Mutations in an antibody Fv against a bacterial core-binding domain

The target is a bacterial core-binding (CB) domain-containing protein: MKRFESFLAPLMEEFLTYRESQGYVLKNYKAKLQRFDDYLVENGKDSGLLDSAFFLEMRTNLKMEPVSVNITLSAVRNFFQFLVRRGYYQSNPFEMFHQ

The starting Fv, with VH and VL each numbered sequentially, is: VH: EVQLQQSGAELVKPGASVKLSCKASGYDFTKSIMYWVKQRPGQGPEWIGEINPSNDKTKFNEKFKSKATLTVDKSSSTAYIQLSSLTSEDSAVYYCSSPDLNNNFPSIFAYWGQGTTLTVSS VL: DVVMTQTPKFLLVSAGDRVTITCKASQSVFAKLAWYQQKPGQSPKLLIYYVNIRHTGVPDRFTGSGYGTDFTFTISAVQAEDLAVYFCQQQDSDPFTFGGGTKLEIK

Predicted structure:
Amino acid sequence: MKRFESFLAPLMEEFLTYRESQGYVLKNYKAKLQRFDDYLVENGKDSGLLDSAFFLEMRTNLKMEPVSVNITLSAVRNFFQFLVRRGYYQSNPFEMFHQ
Amino acid sequence: EVQLQQSGAELVKPGASVKLSCKASGYDFTKSIMYWVKQRPGQGPEWIGEINPSNDKTKFNEKFKSKATLTVDKSSSTAYIQLSSLTSEDSAVYYCSSPDLNNNFPSIFAYWGQGTTLTVSS
Amino acid sequence: DVVMTQTPKFLLVSAGDRVTITCKASQSVFAKLAWYQQKPGQSPKLLIYYVNIRHTGVPDRFTGSGYGTDFTFTISAVQAEDLAVYFCQQQDSDPFTFGGGTKLEIK
Repeated sequence: MKRFESFLAPLMEEFLTYRESQGYVLKNYKAKLQRFDDYLVENGKDSGLLDSAFFLEMRTNLKMEPVSVNITLSAVRNFFQFLVRRGYYQSNPFEMFHQ
Repeated sequence: EVQLQQSGAELVKPGASVKLSCKASGYDFTKSIMYWVKQRPGQGPEWIGEINPSNDKTKFNEKFKSKATLTVDKSSSTAYIQLSSLTSEDSAVYYCSSPDLNNNFPSIFAYWGQGTTLTVSS
Repeated sequence: DVVMTQTPKFLLVSAGDRVTITCKASQSVFAKLAWYQQKPGQSPKLLIYYVNIRHTGVPDRFTGSGYGTDFTFTISAVQAEDLAVYFCQQQDSDPFTFGGGTKLEIK
């Protein structure tokens, strides 16, 4: 299994550990987060601001089917909601997106 | 840019009290916690406590609760620490510190004052 | 109180060496762990928080890793300006506690 390698890797592992402890099946979530982790590494993101503008740009730059993009963004949204609840992040960057 | 400017060095006698200041600029003083830290020579820092300038609410490391009093003056964007019943154990450098809230991953001890050296000598 | 045990207490290295400092917490602090640099006569400077997030302007030779109780700080190729004392700090529970420090000297 490929490991998370971005600056968010410890937080992604904490999130997946939490979901597993609550009885969730991890395989699809891990795959979606892995795509996000790969994007961060490929674009040289090793710190800095991850705001709504960043995620709008990421949505455009993901080279996959629109349904797959939406599923990936949904997993990332849930991850950031978890980071807000645990006090790592100020506010969910997806709160300002229109559906 | 965020700046924390602390008052100058103090030389005081045992049993006295002293009040040290930390003037903040470059951010909204009422929007973030001010932290206070003590560091003796050759030792790691110790968190003394914190004050929320918006409501004057404080939290303390229990070790310092009877030693330190934290206050703010919102009109001058200045935080204060008063240290009472001074002994040689209070000789240290005292720092103020504030978080970086301009990042979506907020850090809590991001900006530090230059420190104030307190010497308690008979 | 969460006790932060930092090792080693002292390192003497050559420029270009890789430096590794470890920090062990007496209970899990999750990912709420920071690293600071304090140069002689200066205040602490935040380098890394949440285990491996670099603060703005920190060079990429400074990295962190770990989770829970065991944490590692690495300087990949030490430079002369890295002469300092380095501290870890847990930010999970009050009181926020620091390690005892690691003094890094360059021969």

All structures and binding effects are computed rather than measured.

The first candidate has valine in place of VH Asn104, a CDR-H3 residue that hydrogen-bonds to the target's Tyr89 and the backbones of Leu50 and Gln90. Predicted binding is much weaker than for the starting design, which remains the baseline. The model cannot place this variant reliably, perhaps because valine lacks the amide's hydrogen bonds.

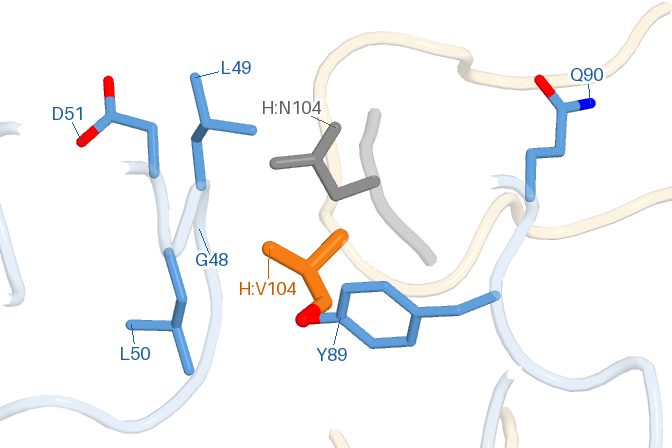
Valine (orange) in place of VH Asn104 (gray), with target residues including Leu50, Tyr89 and Gln90 in blue. Dashes in these pictures mark polar contacts in a single prediction; the description keeps to bonds found in a majority of the models.

Alanine in place of VH Pro53 alters a CDR-H2 residue with no consistent target contact. The candidate is superior by the score and becomes the baseline. Alanine makes no lasting contact either, so the gain is unexplained.

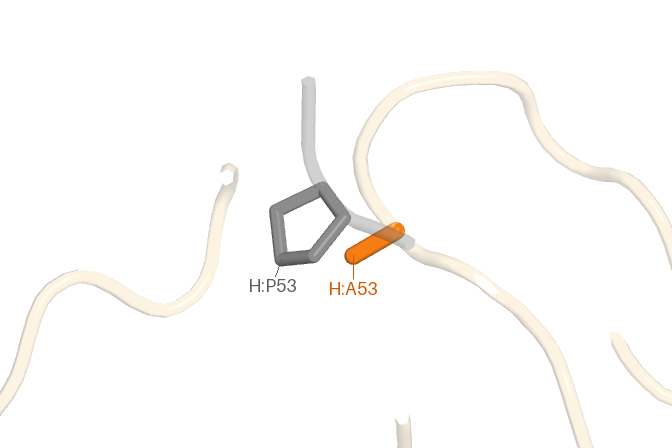
Alanine in place of VH Pro53, with no target residue near enough to draw.

In CDR-L2, isoleucine is tried in place of VL Val51, which rests against Pro10 in a target helix. Predicted binding is essentially unchanged, and valine stays. Isoleucine also meets Pro10, while gains and losses elsewhere may cancel.

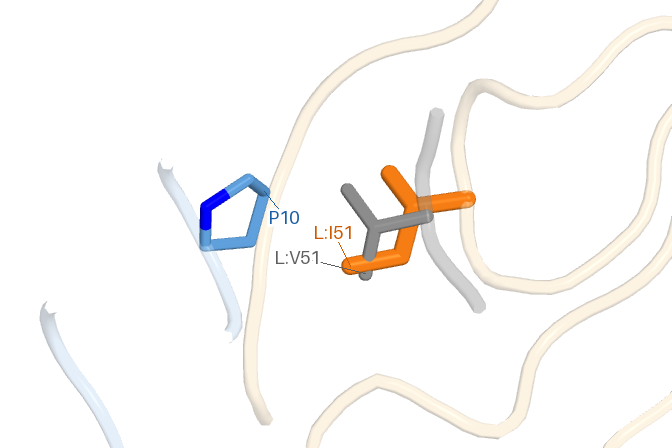
Isoleucine in place of VL Val51, beside target Pro10.

Serine in place of VL Tyr50 removes a ring that touches target Tyr88 and hydrogen-bonds to the Gly87 backbone. The modelled interface deteriorates, and the mutation is dropped. Serine only grazes Tyr88, and VL Val51 loses target Pro10; either change may contribute.

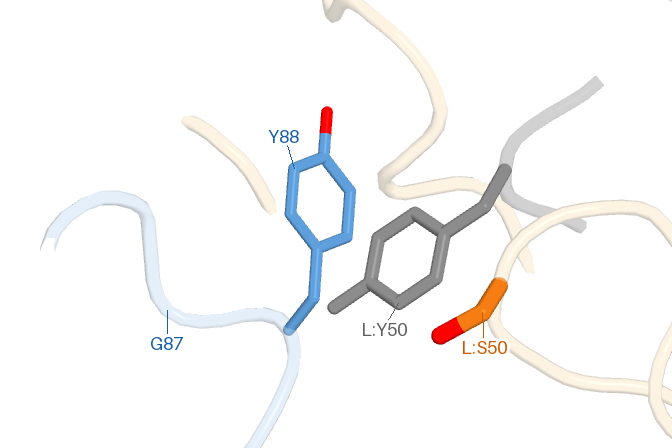
Serine in place of VL Tyr50, near target Gly87 and Tyr88.

The next candidate carries tyrosine in place of VH Phe105, a CDR-H3 residue lying among target Phe7, Leu8, Leu50 and Tyr89. It is predicted to bind more weakly and is set aside. Tyrosine hydrogen-bonds to the Gly48 and Leu49 backbones but leaves Phe7, Leu8 and Leu50, suggesting that its hydroxyl draws the ring out of a hydrophobic patch.

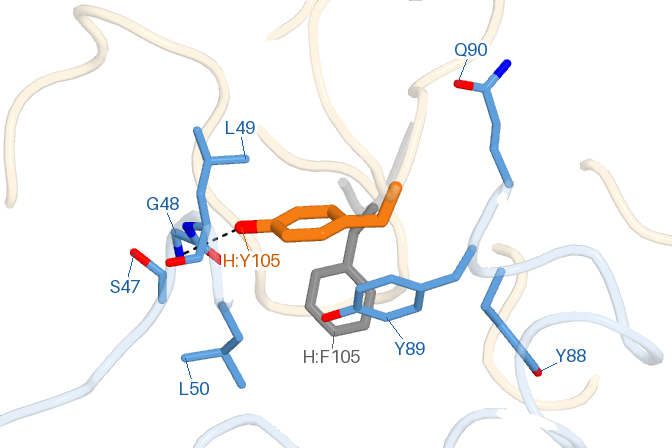
Tyrosine in place of VH Phe105, with target Gly48, Leu49, Leu50 and Tyr89.

Threonine in place of VL Ala31 changes a CDR-L1 residue that sits against target Tyr88 and hydrogen-bonds to it through the main chain. By the model, this candidate is far less likely to bind, so alanine is retained. No dependable binding mode emerges; a branched side chain may not fit here.

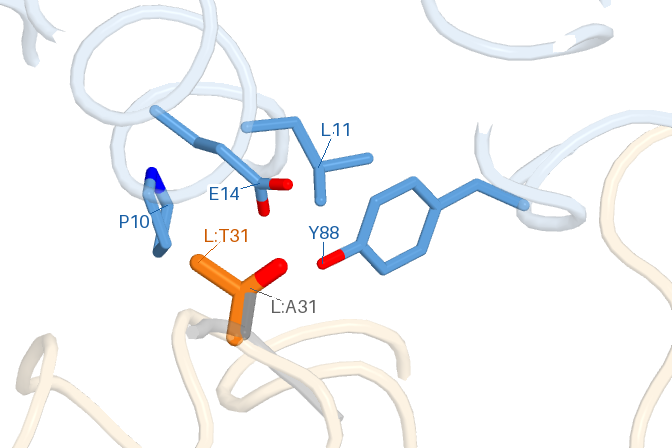
Threonine in place of VL Ala31, overlaid on the earlier pose near target Pro10, Leu11, Glu14 and Tyr88.

Glycine in place of VH Pro106 removes a CDR-H3 ring that contacts target Tyr89 and Gln90. The score is about level, and the baseline stands. Glycine merely brushes Gln90, so the proline's contacts seem to contribute little.

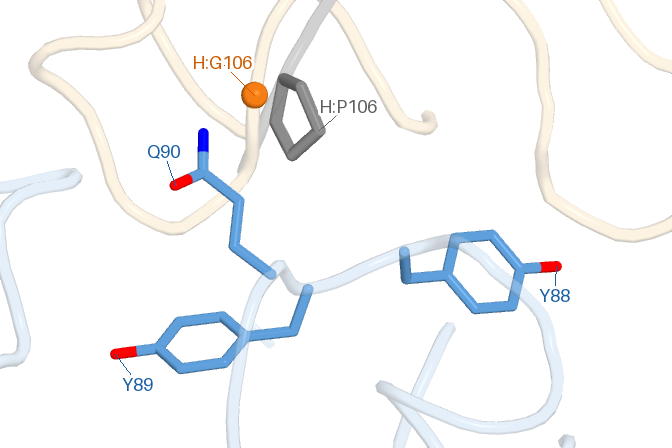
Glycine in place of VH Pro106, near target Tyr88, Tyr89 and Gln90.

Another candidate has leucine in place of VH Asn104, which in this baseline touches target Tyr89 and hydrogen-bonds to the Leu50 and Gln90 backbones. The modelled interface deteriorates sharply, and the mutation is discarded. The complex has no reliable arrangement. Leucine resembles asparagine in shape, which hints that polarity matters.

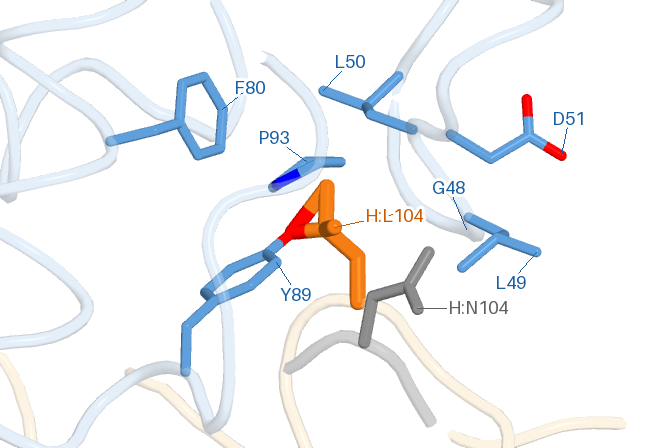
Leucine in place of VH Asn104, with target Leu50, Tyr89 and Pro93.

Threonine in place of VH Asn104 puts a hydroxyl at the same site by target Leu50, Tyr89 and Gln90. The candidate is greatly inferior by the score, and asparagine stays. Placement on the target is again uncertain, so polarity alone appears insufficient without the amide's reach and geometry.

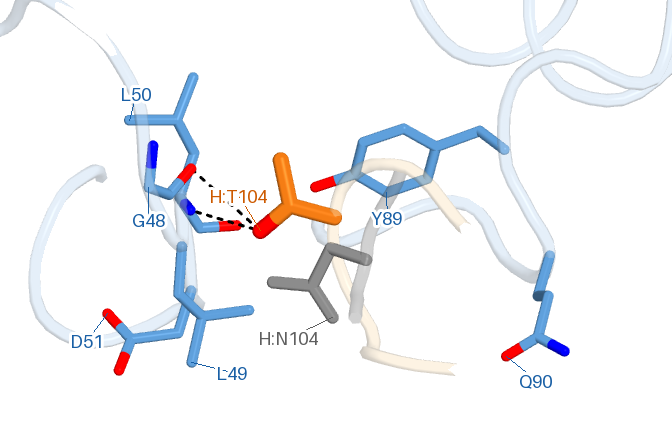
Threonine in place of VH Asn104, with target Leu50, Tyr89 and Gln90.

Lysine is then tested in place of VH Pro106, the neighbor of target Tyr89 and Gln90. Predicted binding is stronger, and the mutation joins VH Ala53 in the baseline. Lysine keeps both contacts, adds Tyr88 and forms a main-chain hydrogen bond with it, although VH Leu101 loses its bond to Gln90. Unlike proline, lysine has a backbone NH; since glycine has one too and brought no gain, the long side chain probably matters.

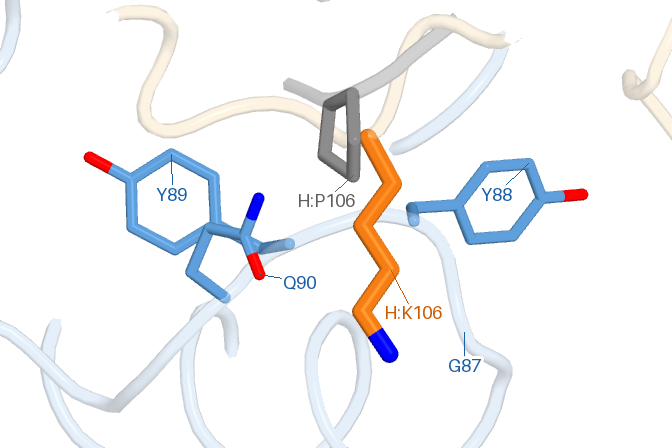
Lysine in place of VH Pro106, alongside target Gly87, Tyr88, Tyr89 and Gln90.

On this baseline, tyrosine is again put in place of VH Phe105, which now contacts target Leu8, Gly48, Leu50 and Tyr89. The candidate is predicted to bind much more weakly and is not kept. Tyrosine hydrogen-bonds to Tyr89 and the Gly48 backbone but gives up both leucines. As before, polar bonds seem a poor exchange for hydrophobic burial.

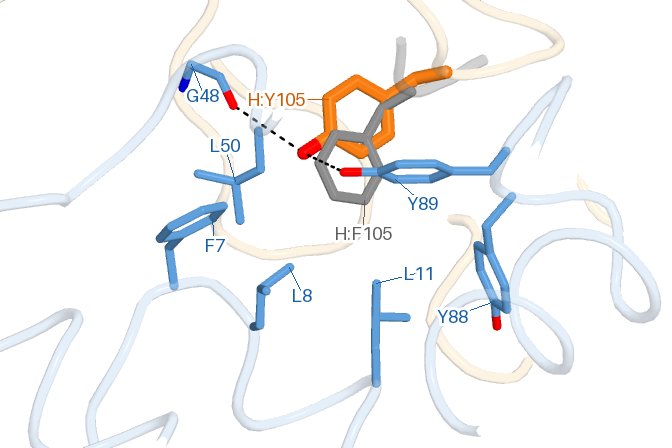
Tyrosine in place of VH Phe105, with target Leu8, Gly48, Leu50 and Tyr89.

Isoleucine in place of VL Val51, the partner of target Pro10, is also retested. The modelled interface improves, and this candidate becomes the baseline. Isoleucine still touches Pro10; elsewhere VH Phe105 reaches target Leu11 and VL Tyr67 hydrogen-bonds to Glu14, while VL Tyr50 loses its Gly87 bond. Because the same mutation was neutral earlier, its benefit may depend on VH Lys106.

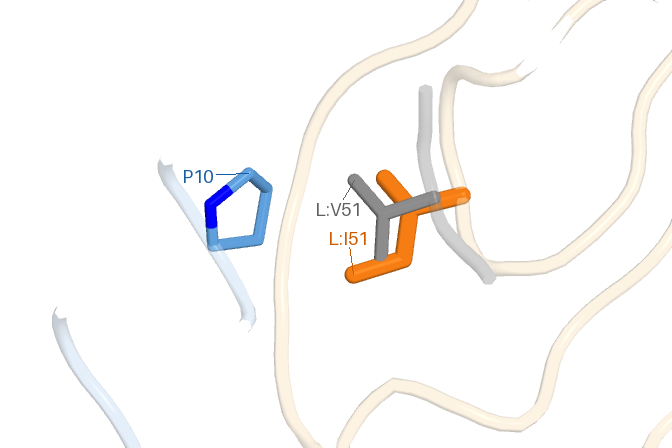
Isoleucine in place of VL Val51, against target Pro10.

Tyrosine in place of VL Lys32 replaces a CDR-L1 side chain that lies along target Tyr88 and hydrogen-bonds to the Arg86 backbone. The model finds binding far less likely, and lysine is kept. The Fv shifts, the tyrosine finds no stable partner, and VL Ala31 loses its bond to Tyr88. A rigid ring probably cannot mimic a flexible amine reaching a backbone carbonyl.

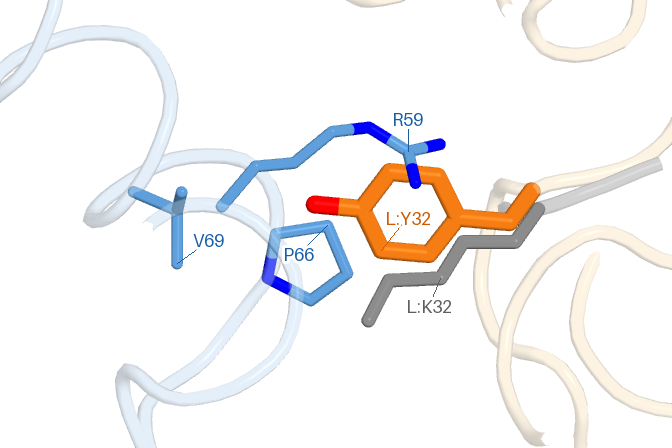
Tyrosine in place of VL Lys32, with the old binder overlaid on the new pose near target Arg59, Pro66 and Val69.

Isoleucine is examined in place of VH Asn104, which at this stage touches target Tyr89 and pairs with Gln90 backbone to backbone. Predicted binding is far weaker, and the baseline holds. Isoleucine preserves these interactions and adds Leu50 and Pro93, but VH Phe105 loses target Leu11 and VH Lys106 loses side contact with Tyr88. The contacts do not fully explain the drop; asparagine may help to shape CDR-H3.

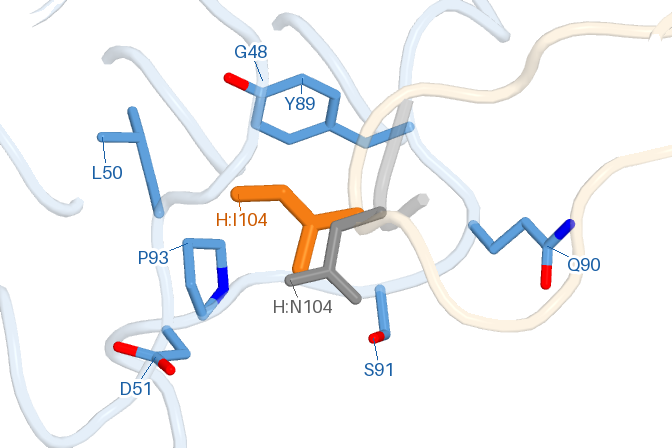
Isoleucine in place of VH Asn104, among target Leu50, Tyr89, Gln90 and Pro93.

Glycine in place of VL Ala31 removes the methyl group next to target Tyr88, the partner of this residue's main-chain hydrogen bond. The result is markedly inferior by the score and is not adopted. The model settles on no trustworthy complex. Taken with threonine, this suggests that a methyl fills the space without crowding it.

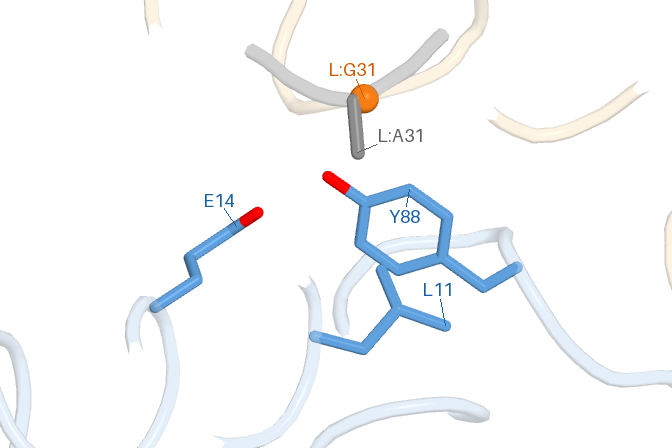
Glycine in place of VL Ala31, overlaid on the earlier pose near target Leu11, Glu14 and Tyr88.

Glycine in place of VL Tyr50 deletes a side chain whose remaining contact is target Tyr88. Predicted binding is about the same, and tyrosine stays. Glycine has no persistent contact, but VH Asn104 gains hydrogen bonds to target Gln90 and Ser91, which may compensate. Serine was tested while the ring still bonded to Gly87, possibly explaining its greater cost.

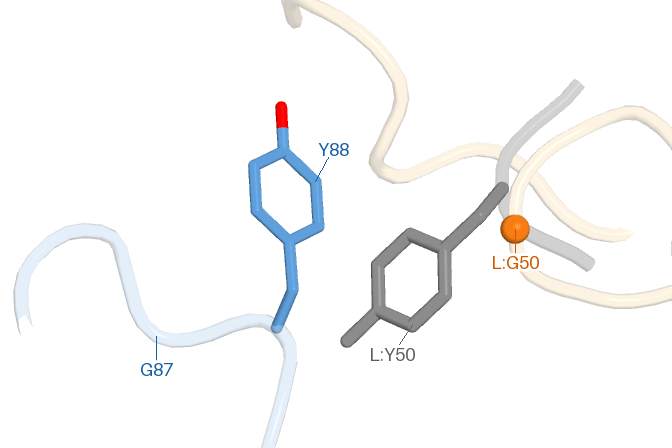
Glycine in place of VL Tyr50, near target Gly87 and Tyr88.

The best design carries VH Ala53, VH Lys106 and VL Ile51. It is far superior to the start by the score, with moderate confidence in its modelled interface, and its sequence is: VH: EVQLQQSGAELVKPGASVKLSCKASGYDFTKSIMYWVKQRPGQGPEWIGEINASNDKTKFNEKFKSKATLTVDKSSSTAYIQLSSLTSEDSAVYYCSSPDLNNNFKSIFAYWGQGTTLTVSS VL: DVVMTQTPKFLLVSAGDRVTITCKASQSVFAKLAWYQQKPGQSPKLLIYYINIRHTGVPDRFTGSGYGTDFTFTISAVQAEDLAVYFCQQQDSDPFTFGGGTKLEIK

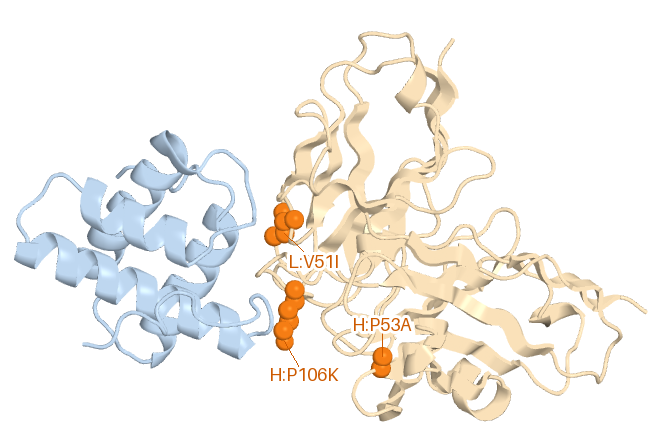
The final complex, with the target pale blue, the binder pale orange and the mutated side chains as orange spheres.

The predictions favor a binder that grips the target's Arg86 to Gln90 segment from both chains. In CDR-H3, they favor asparagine at VH 104 by target Tyr89 and Gln90, a nonpolar phenylalanine at VH 105 between Leu11, Gly48 and Tyr89, and a long lysine at VH 106 along Gly87 to Gln90. In CDR-L1, they favor a small alanine at VL 31 against target Tyr88 and lysine at VL 32 reaching the Arg86 backbone. Isoleucine at VL 51 suits target Pro10 in the final context, and alanine at VH 53 helps without a lasting contact. VL Asn52 and Ile53 by target Phe7, the VL Arg54 salt bridge to Asp46 and VL Tyr67 at Glu14 also take part but are untested. The predictions disfavor aliphatic residues or threonine at VH 104, a ring hydroxyl at VH 105, glycine or threonine at VL 31, tyrosine at VL 32 and serine at VL 50.